Student: The target is a bacterial addiction module antidote protein.

Target sequence: MSQTLTNFDVAALLDSDEAISEYLSQVLADGDNEEFLRAIGYVLKARGMTQIAKTSGMGRESLYKAFAPGAKPRFETVLKVMHALGIDLYAQPGHVINHPVV

Starting minibinder: SAAEEALAGMSEPERIKKADIGLNFLKIFIQDNQEKLEAAGDDEAKKKAIREKAAKKYNGHYKGKLDIAEAVLGEDAPEIQEVKALLDQLLNQ

Here is the predicted structure of the unmutated complex.
Amino acid sequence: MSQTLTNFDVAALLDSDEAISEYLSQVLADGDNEEFLRAIGYVLKARGMTQIAKTSGMGRESLYKAFAPGAKPRFETVLKVMHALGIDLYAQPGHVINHPVV
Amino acid sequence: SAAEEALAGMSEPERIKKADIGLNFLKIFIQDNQEKLEAAGDDEAKKKAIREKAAKKYNGHYKGKLDIAEAVLGEDAPEIQEVKALLDQLLNQ
């Protein structure tokens, strides 16, 4: 963890399945792919990299590299990790009236 | 207001939970941008770009969460004051 002035404990901030799925949903709605991948990185920190590697069947190093800053993981990798995190993905029409994720 | 609309029909426990989750997202947003600024080192052009993008995301996606949390917890709540101070430092350099 960085020794910044804020020093927030991300694991404590993302401590439920509901918090995690709401967080990822909001970031995904932004449409900024790099930010979504960074957000997955924070969720992996919160859940534990070793545990998710085991559940996903990925090597721990491969998982770490896949979500390191600037990485461009295959969509297959993203889906595998989302399933290991217990997250179901759904598609819906993009014409939802202005009810941003809040 | 948008905050009042977002809270409509919620019980008080539901309102508190929504406020807490929103503040948690704000804290992660702040920390992530501070890490980006730290990684930029002395590159002032890169730091300026990071702050400008953070301001856009704040105004587009996170201001509503702060507004909801403030409406529920009150503007004098310590966690509201903490987050506001950190956002000012992040966005107004």

Tutor: Every structure and effect on binding here is a computed prediction, not a measurement.

Student: What does Asp32His do in the binder?

Tutor: It ranks worse. Binder Asp32, on helix 2, forms a salt bridge with target Arg38 and a hydrogen bond to target Tyr42. Histidine still touches both and keeps the hydrogen bond, but loses the bridge. That charge pair probably matters, even though binder Glu35 now pairs with the arginine.

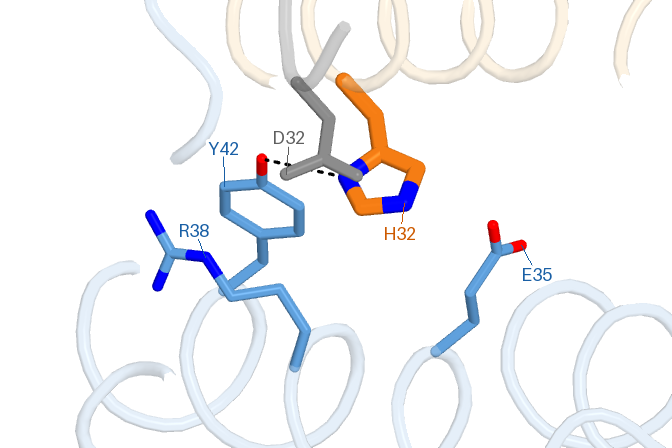
Asp32His beside target Glu35, Arg38 and Tyr42, with the old side chain gray, the new one orange and target residues blue. Each close-up shows one of several predicted models, with close polar atoms joined by dashes; the description keeps to bonds found in a majority of the models.

Student: And Ile28Tyr + Lys65Leu?

Tutor: This variant ranks far worse. Binder Ile28 nestles against target Leu13, Leu14, Tyr23 and Tyr42; tyrosine trades Leu13 for Val10. On helix 3, Leu65 still touches target Gln26 but loses lysine's hydrogen bonds to it and to the target's Val101 backbone. Either the bulky ring or the lost bonds could be responsible.

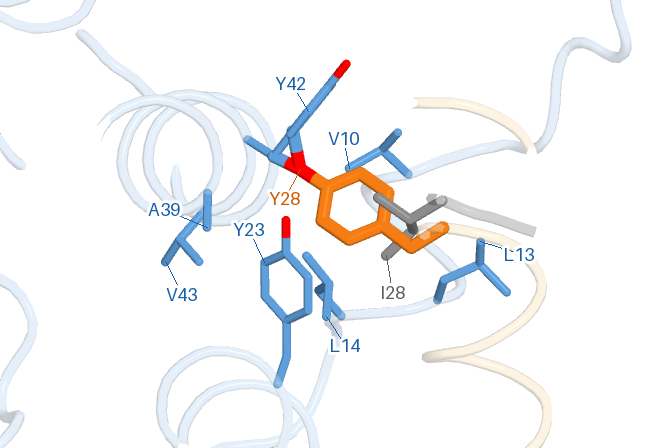
Ile28Tyr among target Val10, Leu13, Leu14, Tyr23 and Tyr42.

Student: How about Glu38Asn?

Tutor: The rank hardly moves. Binder Glu38 has no lasting contact, and asparagine only grazes target Gln3 and Leu5, so the position seems peripheral.

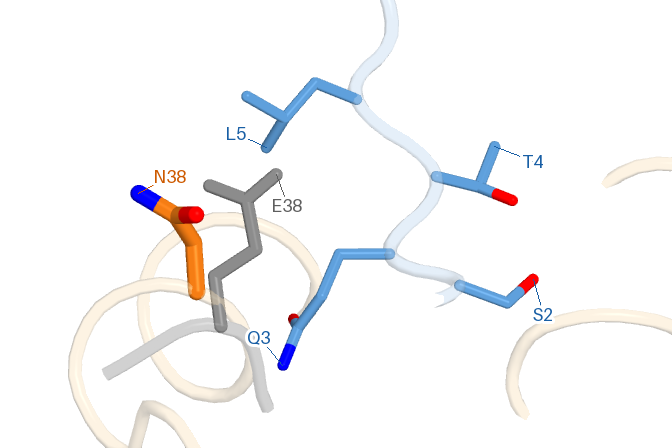
Glu38Asn near target Gln3 and Leu5.

Student: What happens with Asn24Ala + Phe25Tyr?

Tutor: It ranks much worse, and the binder shifts. Alanine loses asparagine's hydrogen bond to the target's Leu13 backbone. The ring at 25 moves from target Glu22 and Tyr23 to Gln26 and Val27, while binder Ile28 lets go of target Leu13 and Leu14. The hold on that hydrophobic patch appears to loosen, though either edit could cause this.

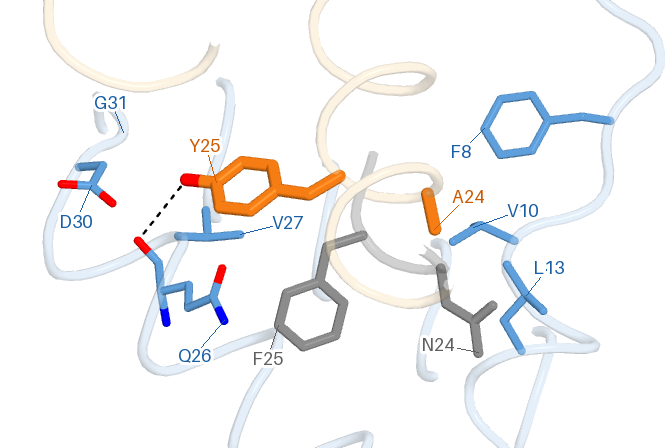
Asn24Ala + Phe25Tyr with target Leu13, Gln26 and Val27.

Student: And Lys27Tyr?

Tutor: That ranks worse. Binder Lys27 lies against target Phe8 and Leu13, whereas tyrosine reaches only Phe8. Binder Gln31 also loses its hydrogen bond to the target's Phe8 backbone. Lysine's flexible hydrocarbon stem may fit here better than a rigid ring.

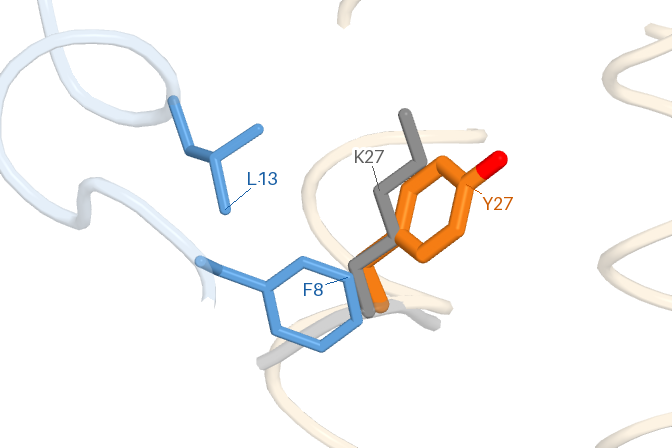
Lys27Tyr beside target Phe8 and Leu13.

Student: What about Lys53Asn?

Tutor: It ranks about the same. Binder Lys53, on helix 3, forms salt bridges with target Asp32 and Glu35, and asparagine loses both. Perhaps they add little because water competes for the charges.

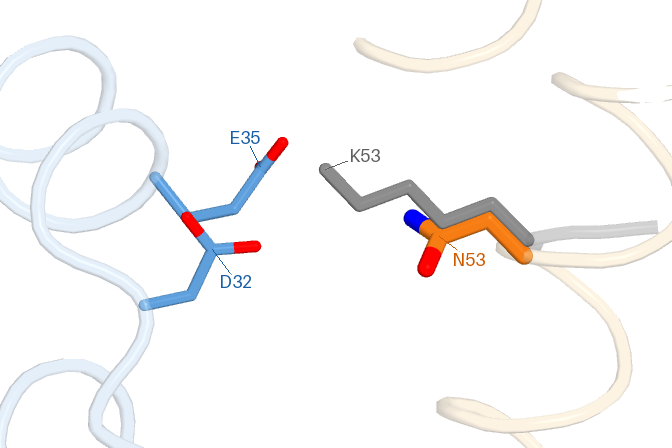
Lys53Asn with target Asp32 and Glu35.

Student: How does Lys18Val + Tyr62Phe fare?

Tutor: It ranks worse. Valine gives up lysine's packing and backbone hydrogen bond with target Val102. Phenylalanine loses tyrosine's faint contact with target Gln26 and Val27. Both edits remove a polar group, and their effects cannot be separated.

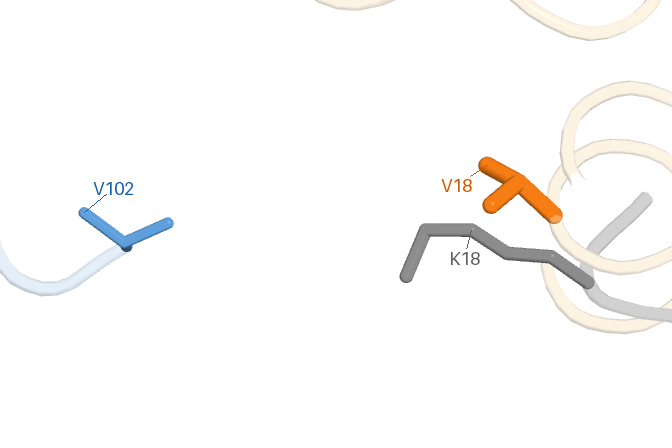
Lys18Val near target Val102.

Student: And Phe25Arg + Lys65Ala?

Tutor: The pair ranks roughly level with the template, still the starting design. In a shifted pose, Arg25 keeps target Tyr23, trades Glu22 for Gln26 and Val27, and forms a salt bridge with Asp30. Ala65 loses all of lysine's contacts. Gains and losses may cancel.

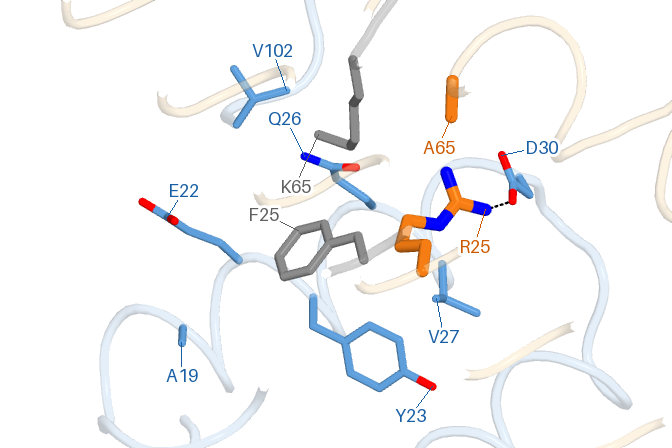
Phe25Arg + Lys65Ala with target Glu22, Tyr23, Gln26, Val27 and Asp30.

Student: What does Gln89Val do?

Tutor: It leaves the rank essentially unchanged. Neither side chain at this helix 4 position keeps a contact with the target.

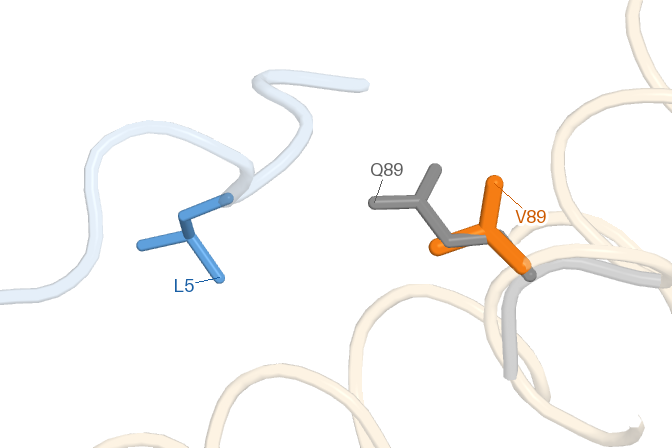
Gln89Val near target Leu5.

Student: And Gln34Arg?

Tutor: This ranks better and becomes the template. Glutamine touches and hydrogen-bonds to target Thr6; arginine bonds to that residue's backbone. Binder Ile28 and Gln31 gain target Val10, and binder Ile30 gains target Phe8, although a few contacts elsewhere disappear. The longer hydrogen-bond donor may let helix 2 settle against these hydrophobic residues.

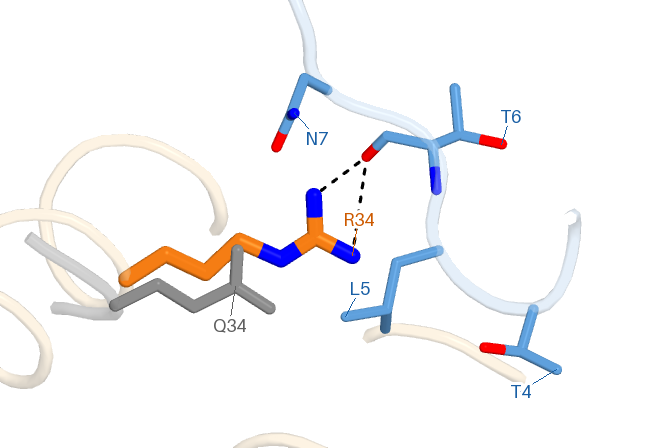
Gln34Arg beside target Thr4, Leu5, Thr6 and Asn7.

Student: What about Arg34Tyr + Ile68Tyr?

Tutor: Against the new template, it ranks worse. Tyr34 rests on target Thr6 without the backbone hydrogen bond, and Tyr68 loses isoleucine's contact with target Val102. The binder moves, and its Gln31 no longer bonds to the target's Phe8 backbone. Those lost bonds are a plausible cause, but neither edit is isolated.

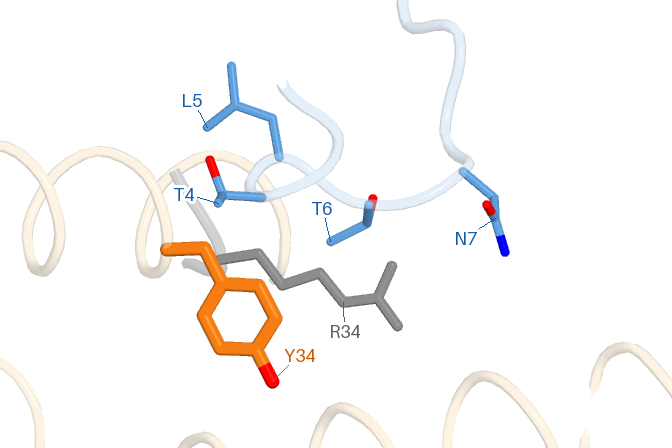
Arg34Tyr beside target Thr4, Leu5, Thr6 and Asn7.

Student: How does Phe25Ile do?

Tutor: It ranks better and joins Arg34 in the template. Phenylalanine at this stage touches target Tyr23 and Gln26, whereas isoleucine touches Glu22 and Tyr23. Binder Ile21 gains target Ala19, and binder Lys57 regains a salt bridge with target Asp30 as binder Tyr62 leaves it. The compact, branched side chain may seat the helices more snugly.

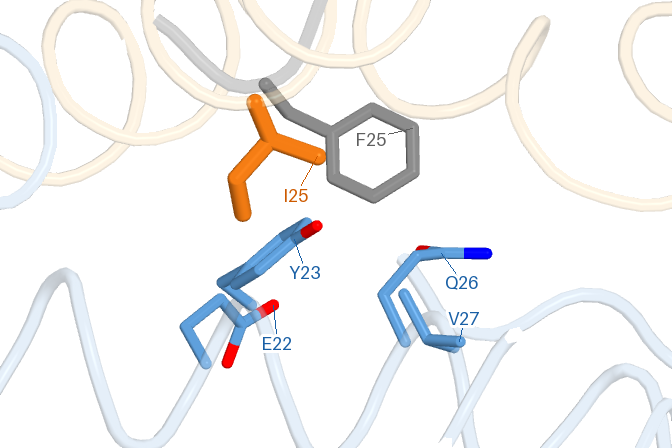
Phe25Ile with target Glu22, Tyr23, Gln26 and Val27.

Student: And Gln89Met?

Tutor: There is no real change in rank, so the template stays. Binder Gln89 now touches target Leu5, and methionine drops that contact at no apparent cost.

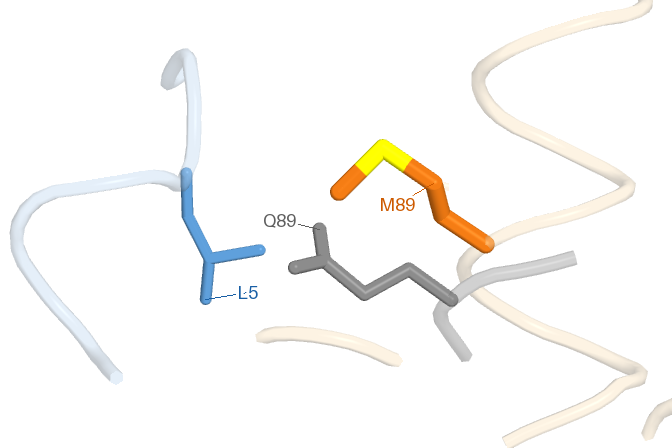
Gln89Met near target Leu5.

Student: What happens with Ile28Tyr + Arg34His?

Tutor: The variant ranks far worse. Tyr28 keeps target Tyr23 and gains Tyr42, but loses Val10, Leu13 and Leu14. His34 leans on target Leu5 instead of bonding to the Thr6 backbone. Both variants containing Tyr28 fall sharply, suggesting that the ring fits poorly, but each carries a second edit.

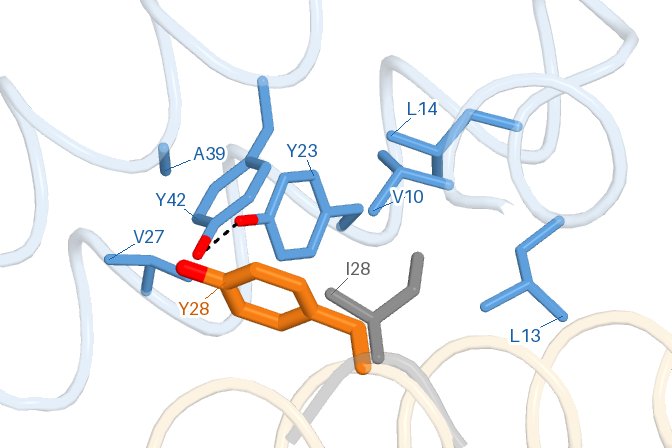
Ile28Tyr among target Val10, Leu13, Leu14, Tyr23 and Tyr42.

Student: And Ile25Tyr?

Tutor: It ranks much worse. Tyrosine keeps target Tyr23 but leaves Glu22 for Gln26 and Val27. Binder Lys17 and Ile21 lose their packing against target Glu18, and Ile21 also loses target Ala19. The large, rigid ring probably levers that end of helix 2 away.

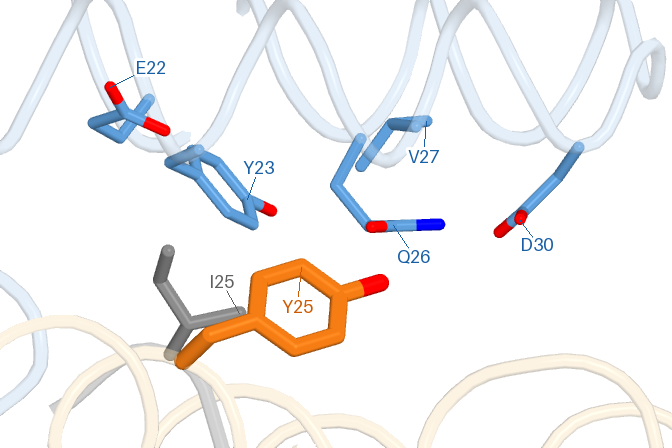
Ile25Tyr with target Glu22, Tyr23, Gln26 and Val27.

Student: What about Lys65Asn + Glu82Met?

Tutor: Together they rank better, and both enter the template. Binder Lys65 has been touching target Glu22 and Gln26, with a salt bridge to Glu22; asparagine instead hydrogen-bonds to Gln26. On helix 4, Glu82 only brushes target Thr6 and Phe8, while methionine packs against Phe8. A nonpolar side chain plausibly suits that ring better than a carboxylate, but either edit could supply the gain.

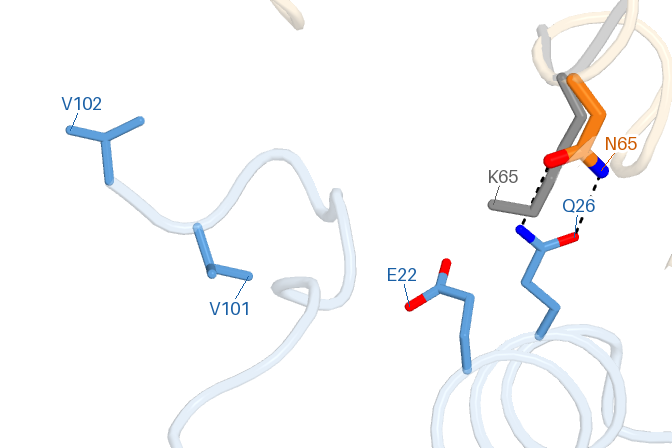
Lys65Asn near target Glu22, Gln26, Val101 and Val102.

Student: Which design is best overall?

Tutor: The one carrying Phe25Ile + Gln34Arg + Lys65Asn + Glu82Met. It ranks far better than the start, and its interface is predicted with confidence.

Final sequence: SAAEEALAGMSEPERIKKADIGLNILKIFIQDNREKLEAAGDDEAKKKAIREKAAKKYNGHYKGNLDIAEAVLGEDAPEIQMVKALLDQLLNQ

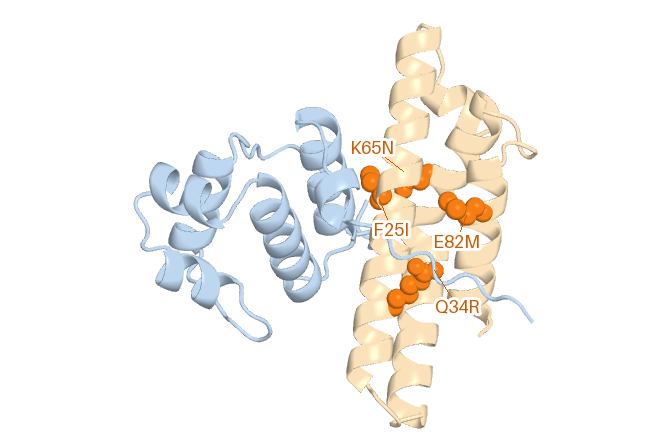
The final complex, with the target pale blue, the binder pale orange and side chains that differ from the start as orange spheres.

Student: So what does this target want from a binder?

Tutor: The predictions favor a row of aliphatic side chains along helix 2. Binder Ile25 meets target Glu22, Tyr23 and Gln26, and binder Ile28 meets target Val10, Leu13, Leu14 and Tyr23. The binder's Lys27, Ile30, Met82 and Leu86 surround target Phe8.

Around that core, they favor hydrogen bonds to the target's backbone: binder Asn24 to Leu13, Gln31 to Phe8 and Arg34 to Thr6. An acid at binder position 32 suits target Arg38 and Tyr42. Binder Asn65 offers target Gln26 a polar partner, though its benefit is seen only alongside Met82.

They argue against tyrosine at binder positions 25 and 27, histidine at 32 and, less certainly, aromatic rings at 28 and 34. Binder positions 38, 53 and 89 tolerate the edits tried and appear to add little to predicted binding.